# Mutating a nanobody at its interface with HPr

The surface covered by this nanobody was a largely helical patch, bordered by loops, on the phosphocarrier protein HPr from *Paenibacillus*. All structures and outcomes described here were computed, and none was tested by experiment.

Target sequence: MKKQFTIQNPFGLQPSPVRHITHMAKAYPLRVSLEIEGKRYDAKSLVQLLSAEAKFGDIVTVSAEEGAAAAEVVDAIGSLLTKVGPSGPAG

Starting nanobody: DVQLVESGGGLVQPGGSLRLSCAASESISSINAIAWYRQGPGEQRELVAVIFDDGGTWYADSVKGRFTISRDNAKNMVYLLMSNLRPEDTAVYYCNRPGATPWGQGTQVTVSS

Folding the sequences together gives this model.
């Protein structure tokens, strides 16, 4: 399962958005990855996602291994990429 | 494995509020995420809200600002407080761990126009 999203946070993927993405990805038993400018990052790894230094306007391909929840996790992570700021308390 | 049982559904007027409950058969303190889903008539089941073990939350755009997910580890309960309900919120609501099976019976929420 793959879908493309554009980062809408004007400050890009800083630690708070990345923590939300990793929490969401870790909740699922599927492998989940982001691809940015031809490089692949493990969506369950805070360190890898921060190393991407993704910015406002970057195109991100969100991928999940096939399974019943693949579309669900891809869409949930996509919503985190296209939003400004967190929706609740950060963990 | 952990059994999750939904309750608290009912008939409510548009603009009204309702609190759903998700009762766990064992401790939820070690469960990394619990989620609410809903399935409207003829629709696929959709993810509505997630609460993580550290208290963080996620909401679908359709319910953000109107729904609040919470957990009470002492009671092994997860709640969904639904406010400003609309007819399009009519659905069977389920709680589950993301990506898990099986599903419970759900609890029907009907918002009458």
């Amino acid at each position: 399962m793959k879908k493309q999203f554009t980062i809408q946070n004007p400050f890009g993927l800083q630690p708070s958005p990345v923590r939300h993405i990793t929490h969401m990805a870790k909740a699922y038993p599927l492998r989940v990855s982001l691809e940015i400018e031809g490089k692949r990052y493990d969506a369950k790894s805070l360190v890898q996602l921060l190393s991407a230094e993704a910015k406002f306007g970057d195109i991100v391909t969100v991928s999940a291994e096939e399974g019943a929840a693949a579309a669900e996790v891809v869409d949930a992570i996509g919503s985190l990429l296209t939003k400004v700021g967190p929706s609740g308390p950060a963990g | 494995d952990v059994q999750l049982v939904e309750s608290g559904g009912g008939l409510v007027q548009p603009g009204g509020s309702l609190r759903l409950s998700c009762a766990a058969s064992e401790s939820i303190s070690s469960i990394n995420a619990i989620a609410w889903y809903r399935q409207g008539p003829g629709e696929q089941r959709e993810l509505v809200a997630v609460i993580f073990d550290d208290g963080g939350t996620w909401y679908a755009d359709s319910v953000k600002g109107r729904f609040t997910i919470s957990r009470d580890n002492a009671k092994n309960m997860v709640y969904l407080l639904m406010s400003n309900l609309r007819p399009e919120d009519t659905a069977v609501y389920y709680c589950n761990r993301p990506g898990a099976t099986p599903w419970g019976q759900g609890t029907q929420v009907t918002v009458s126009s």

Residues are numbered sequentially along each chain, not by an antibody scheme. Every mutation was made in the nanobody, and each mutant was compared with its parent, the best design up to that point.

At the start, the nanobody's CDR2 loop placed F52 against target H23 and M24, D54 against target H23, and W58 across target M24, A76 and L80. N32 in CDR1 hydrogen-bonded to the backbone of target K26, and P98 in CDR3 rested on target A27 and Y28. In the framework, Y37 and L47 met target E72, while D61 formed a salt bridge with target K83.

## 1. F52L and T57S

With F52L and T57S in place, the binder was predicted to fall far short of the parent. Leucine kept target H23 but exchanged target M24 for A27. T57 had only grazed target G88 and P89, and serine found no lasting partner. Binder W58 also lost its hydrogen bond to target S79.

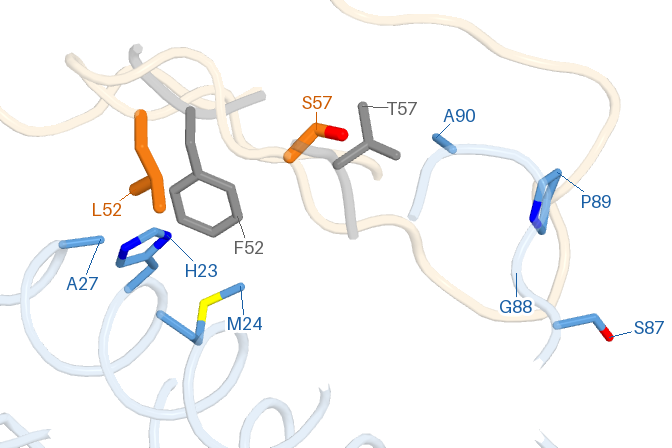
F52L and T57S are shown with target H23, M24, A27 and P89, with old side chains gray, new ones orange and target residues blue. Dashes in these pictures mark polar contacts in a single prediction; a bond that most other predictions lack is treated as absent in the text.

## 2. F52K and G99A

With F52K and G99A, predicted binding suffered badly. The mutant could not be placed reliably on HPr, so its contacts were unknown. A charged lysine replacing the ring against target M24 was a plausible cause, although G99A, near target Y28, P29 and A69, may have contributed.

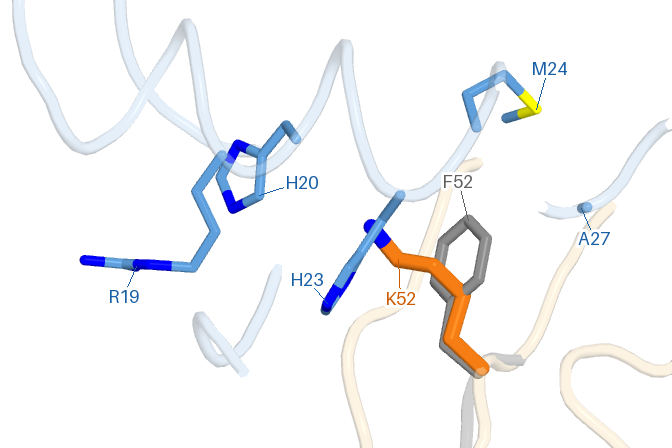
F52K is laid onto the parent's pose beside target H20, H23 and M24.

## 3. D54Y and G99R

Once D54Y and G99R were introduced, the modelled binder engaged HPr far less well than the parent. Tyrosine traded aspartate's hydrogen bond to target H23 for one to target H20 and lay against both histidines. Arginine pressed on target P29 and A69, which glycine had only brushed. Binder W58 gained a hydrogen bond to the backbone of target A76, but N32 lost its own to target K26. New contacts thus did not guarantee a better design.

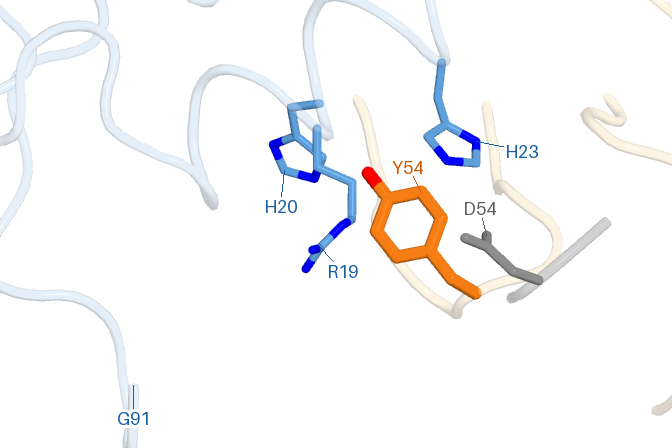
D54Y is shown with target R19, H20, H23 and G91.

## 4. W58Q and P98Y

The effect of W58Q and P98Y was to weaken the predicted interaction greatly, and no dependable pose emerged. Glutamine lacks the broad ring that had covered target M24, A76 and L80, while tyrosine may have been too large for proline's place on target A27 and Y28. Either could have been responsible.

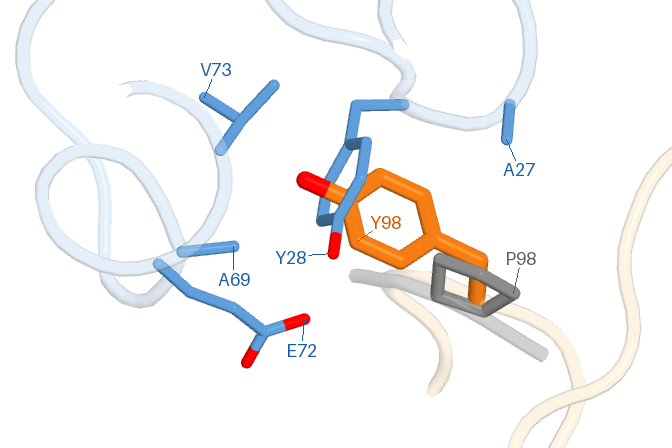
P98Y is superimposed on the parent's pose near target A27, Y28 and E72.

## 5. F52L

Carrying F52L alone, the binder was predicted to underperform the parent by a wide margin. Leucine touched target H23 but no longer M24, and a new hydrogen bond from binder W58 to the backbone of target A76 did not compensate. Hydrophobicity alone seemed insufficient here: spanning the histidine and methionine probably required a flat aromatic ring.

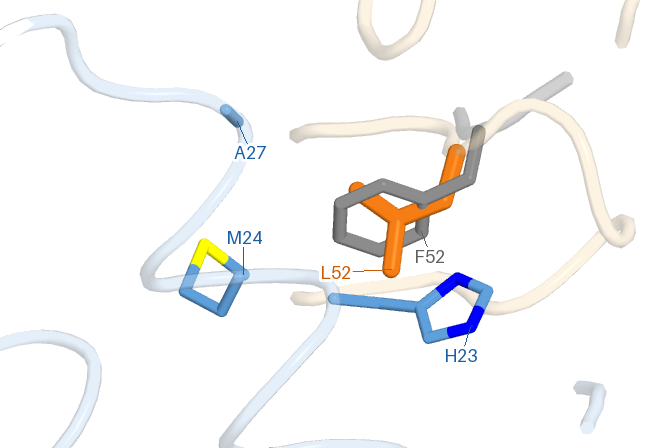
F52L is shown with target H23, M24 and A27.

## 6. D54Y and Y59R

With D54Y and Y59R, predicted binding improved, and this mutant became the parent. Tyrosine lay against target H23 without aspartate's hydrogen bond. Y59 had only skimmed target K83, and arginine made no persistent contact. The backbone of binder T57 gained a hydrogen bond to target H20, while D61 lost its salt bridge to target K83. Since mutant 3 also carried D54Y, the accompanying mutation evidently mattered, and G99R was the likelier liability there.

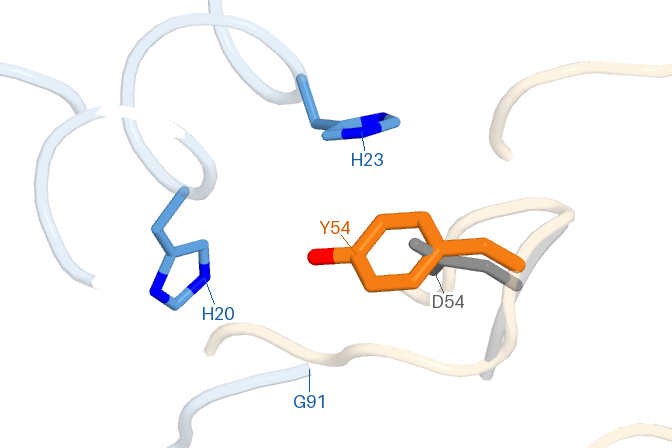
D54Y is shown beside target H20, H23 and G91.

## 7. Y54V and P98S

With Y54V and P98S in place, HPr was predicted to be engaged much worse than by the parent. No trustworthy complex was obtained. Both mutations removed rings, one from target H23 and one from target A27 and Y28, so lost packing was a reasonable guess.

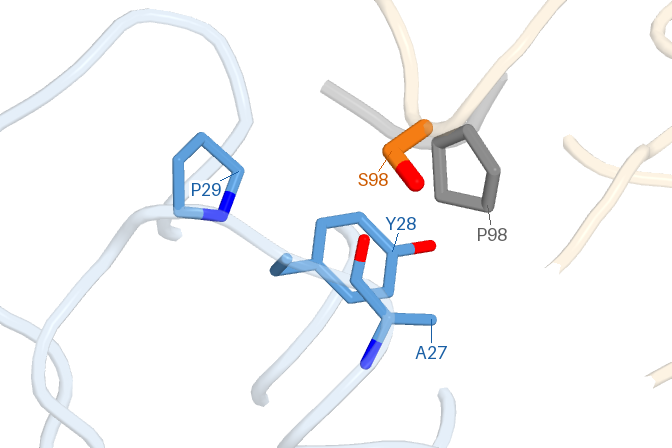
P98S is laid onto the parent's pose beside target A27, Y28 and P29.

## 8. F52Y

F52Y strengthened the predicted interaction and was carried forward with D54Y and Y59R. The ring still lay on target H23 and M24, but the side chain now also touched and hydrogen-bonded to target H20. Binder W58 gained contact with that histidine too, as did A33 with target A27. Tyrosine probably suited the site because it preserved the aromatic surface while offering a hydroxyl to histidine, which can donate or accept a hydrogen bond.

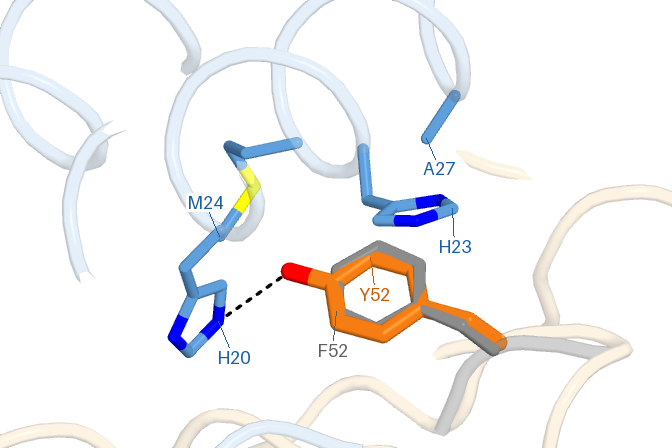
F52Y is shown with target H20, H23, M24 and A27.

## 9. V50T and T57L

With V50T and T57L, the computed binder fell well behind the parent and had no reliable pose. V50 had only brushed target M24, and T57 target H20. Such light contacts did not explain so large a loss.

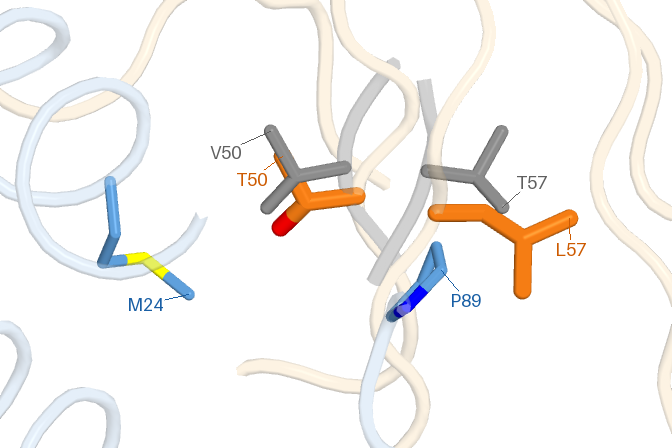
V50T and T57L are shown with target M24 and P89.

## 10. N32G

After N32G, predicted binding suffered severely. Asparagine had hydrogen-bonded to the backbone of target K26, whereas glycine held no stable contact. Losing that bond was the simplest explanation, although glycine may also have loosened CDR1.

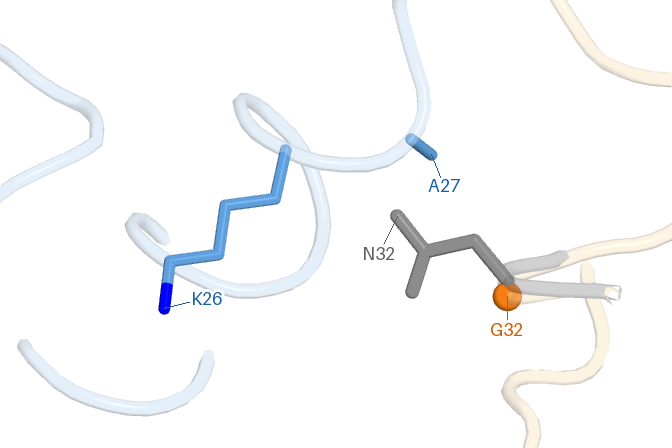
N32G is shown beside target K26 and A27.

## 11. Y54L

With Y54L in place, the modelled binder engaged HPr less well than the parent. The parent's tyrosine rested on target H23 and G91, but leucine merely grazed target A90. A branched aliphatic group appeared to be a poor substitute for a ring against the histidine.

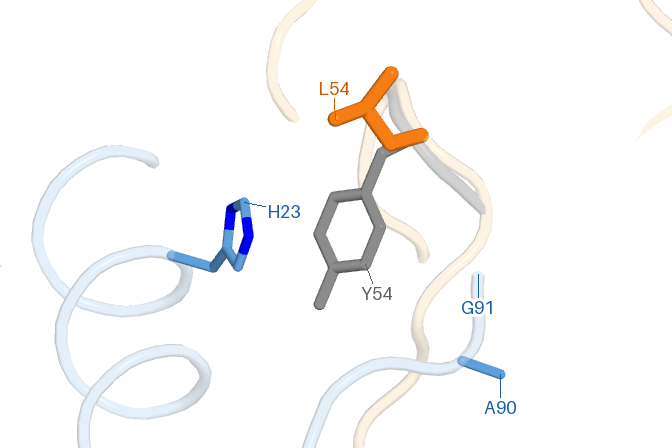
Y54L is shown with target H23, A90 and G91.

## 12. W58I

W58I sharply weakened the predicted interaction and left the binder's placement uncertain. Tryptophan had covered target H20, M24, A76 and L80 and hydrogen-bonded to target S79. Isoleucine has neither that reach nor a side-chain hydrogen-bond donor, which probably accounted for the loss.

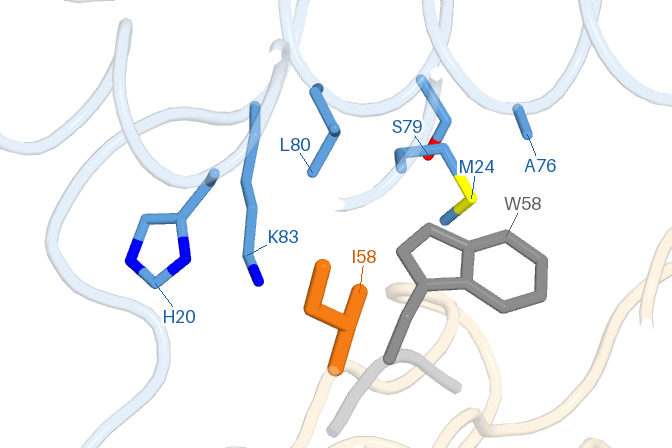
W58I is shown with target H20, M24, A76, S79 and L80.

## 13. Y54T and P98K

Bearing Y54T and P98K, the binder was predicted to perform far below the parent, with no convincing pose. Threonine may have been too short to cover target H23, and lysine poorly suited to packing on target A27 and Y28. Their effects could not be separated.

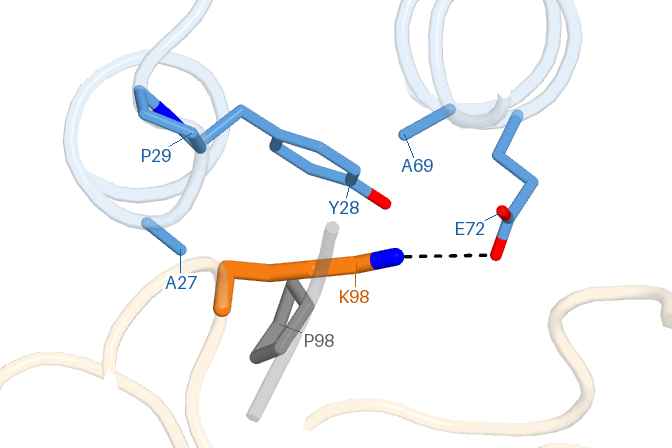
P98K is shown near target A27, Y28, P29 and E72.

## 14. Y54D

On the reversion Y54D, predicted binding suffered. Aspartate recovered its hydrogen bond to target H23 but gave up tyrosine's packing on target H23 and G91. Binder Y52 and W58 also lost their contacts with target H20, including the hydrogen bond from Y52. This single mutation suggested that the ring at 54 helped partly by supporting other CDR2 contacts.

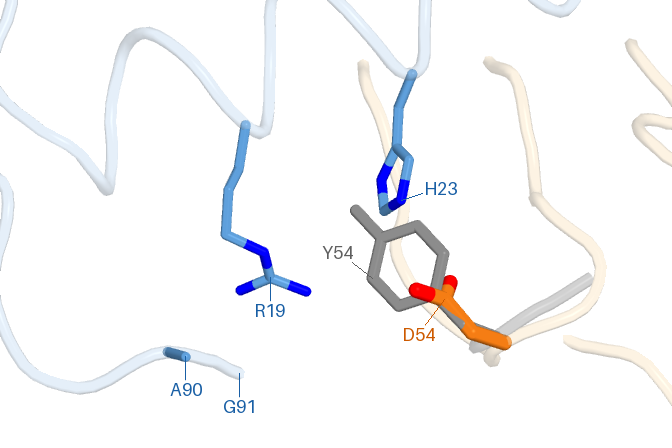
Y54D is shown with target R19, H23, A90 and G91.

## 15. N32V and P98F

With N32V and P98F, predicted engagement of HPr was far poorer than the parent's, and the pose was unresolved. Valine's side chain cannot reproduce the hydrogen bond to target K26, and phenylalanine may have crowded target A27 and Y28. Neither could be blamed alone.

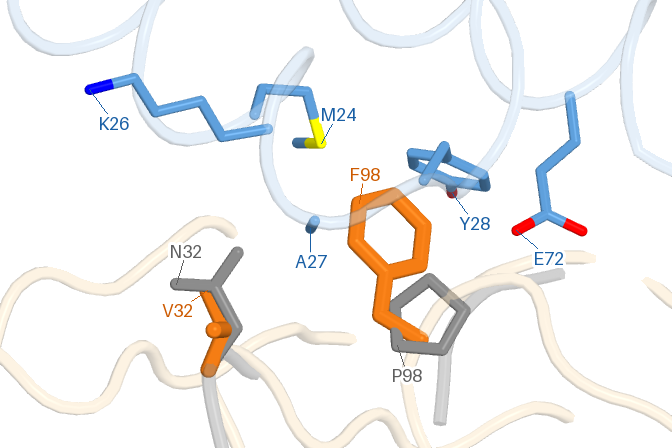
N32V and P98F are overlaid on the parent's pose near target K26, A27 and Y28.

## 16. Y52F and Y54D

Together, Y52F and Y54D greatly weakened the predicted interaction. Phenylalanine lay on target H23, M24 and A27, and aspartate replaced tyrosine's packing with a hydrogen bond to target H23. Neither binder F52 nor W58 held target H20. The loss exceeded that from Y54D alone, consistent with both tyrosines contributing.

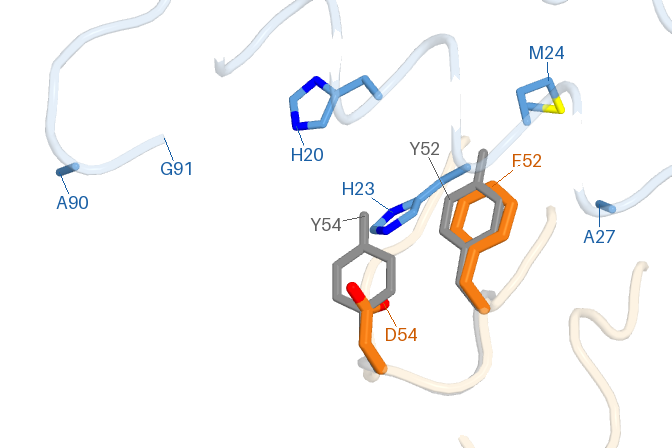
Y52F and Y54D are shown with target H20, H23, M24 and A27.

## What HPr asked of a binder

The best design was mutant 8, which carried F52Y, D54Y and Y59R. It had a confidently modelled interface and was predicted to bind better than the starting nanobody.

Final sequence: DVQLVESGGGLVQPGGSLRLSCAASESISSINAIAWYRQGPGEQRELVAVIYDYGGTWRADSVKGRFTISRDNAKNMVYLLMSNLRPEDTAVYYCNRPGATPWGQGTQVTVSS

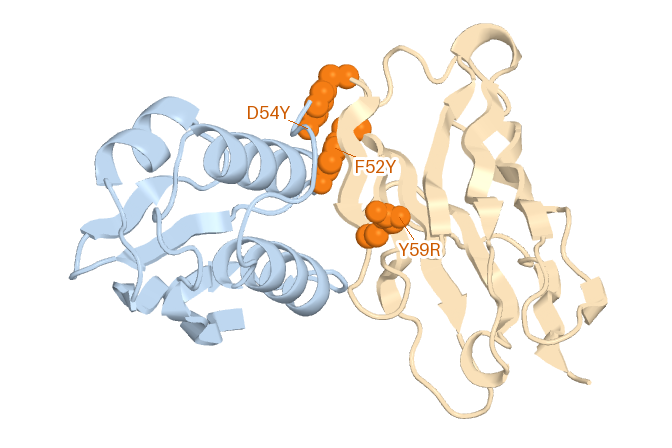
The final complex is shown with HPr pale blue, the nanobody pale orange and the side chains from F52Y, D54Y and Y59R as orange spheres.

The predictions favored an aromatic CDR2. Tyrosine at binder position 52 covered target H23 and M24 while hydrogen-bonding to target H20, tyrosine at 54 rested on target H23 and G91, and tryptophan at 58 bridged from target H20 and M24 to A76, S79 and L80. They also favored asparagine at binder position 32 for its bond to the backbone of target K26.

Binder P98, on target A27 and Y28, seemed worth keeping, although it was never mutated alone. Binder A33, on target A27, and Y37 and L47, on target E72, completed the interface but went untested. No separate benefit of Y59R was established.

The predictions disfavored replacing the rings at binder positions 52, 54 and 58 with aliphatic or non-aromatic polar side chains, and removing the side chain at 32. Paired mutations suggested, less firmly, leaving binder V50, T57 and G99 alone. Overall, they favored a hydrogen bond added to aromatic packing over one obtained at its expense.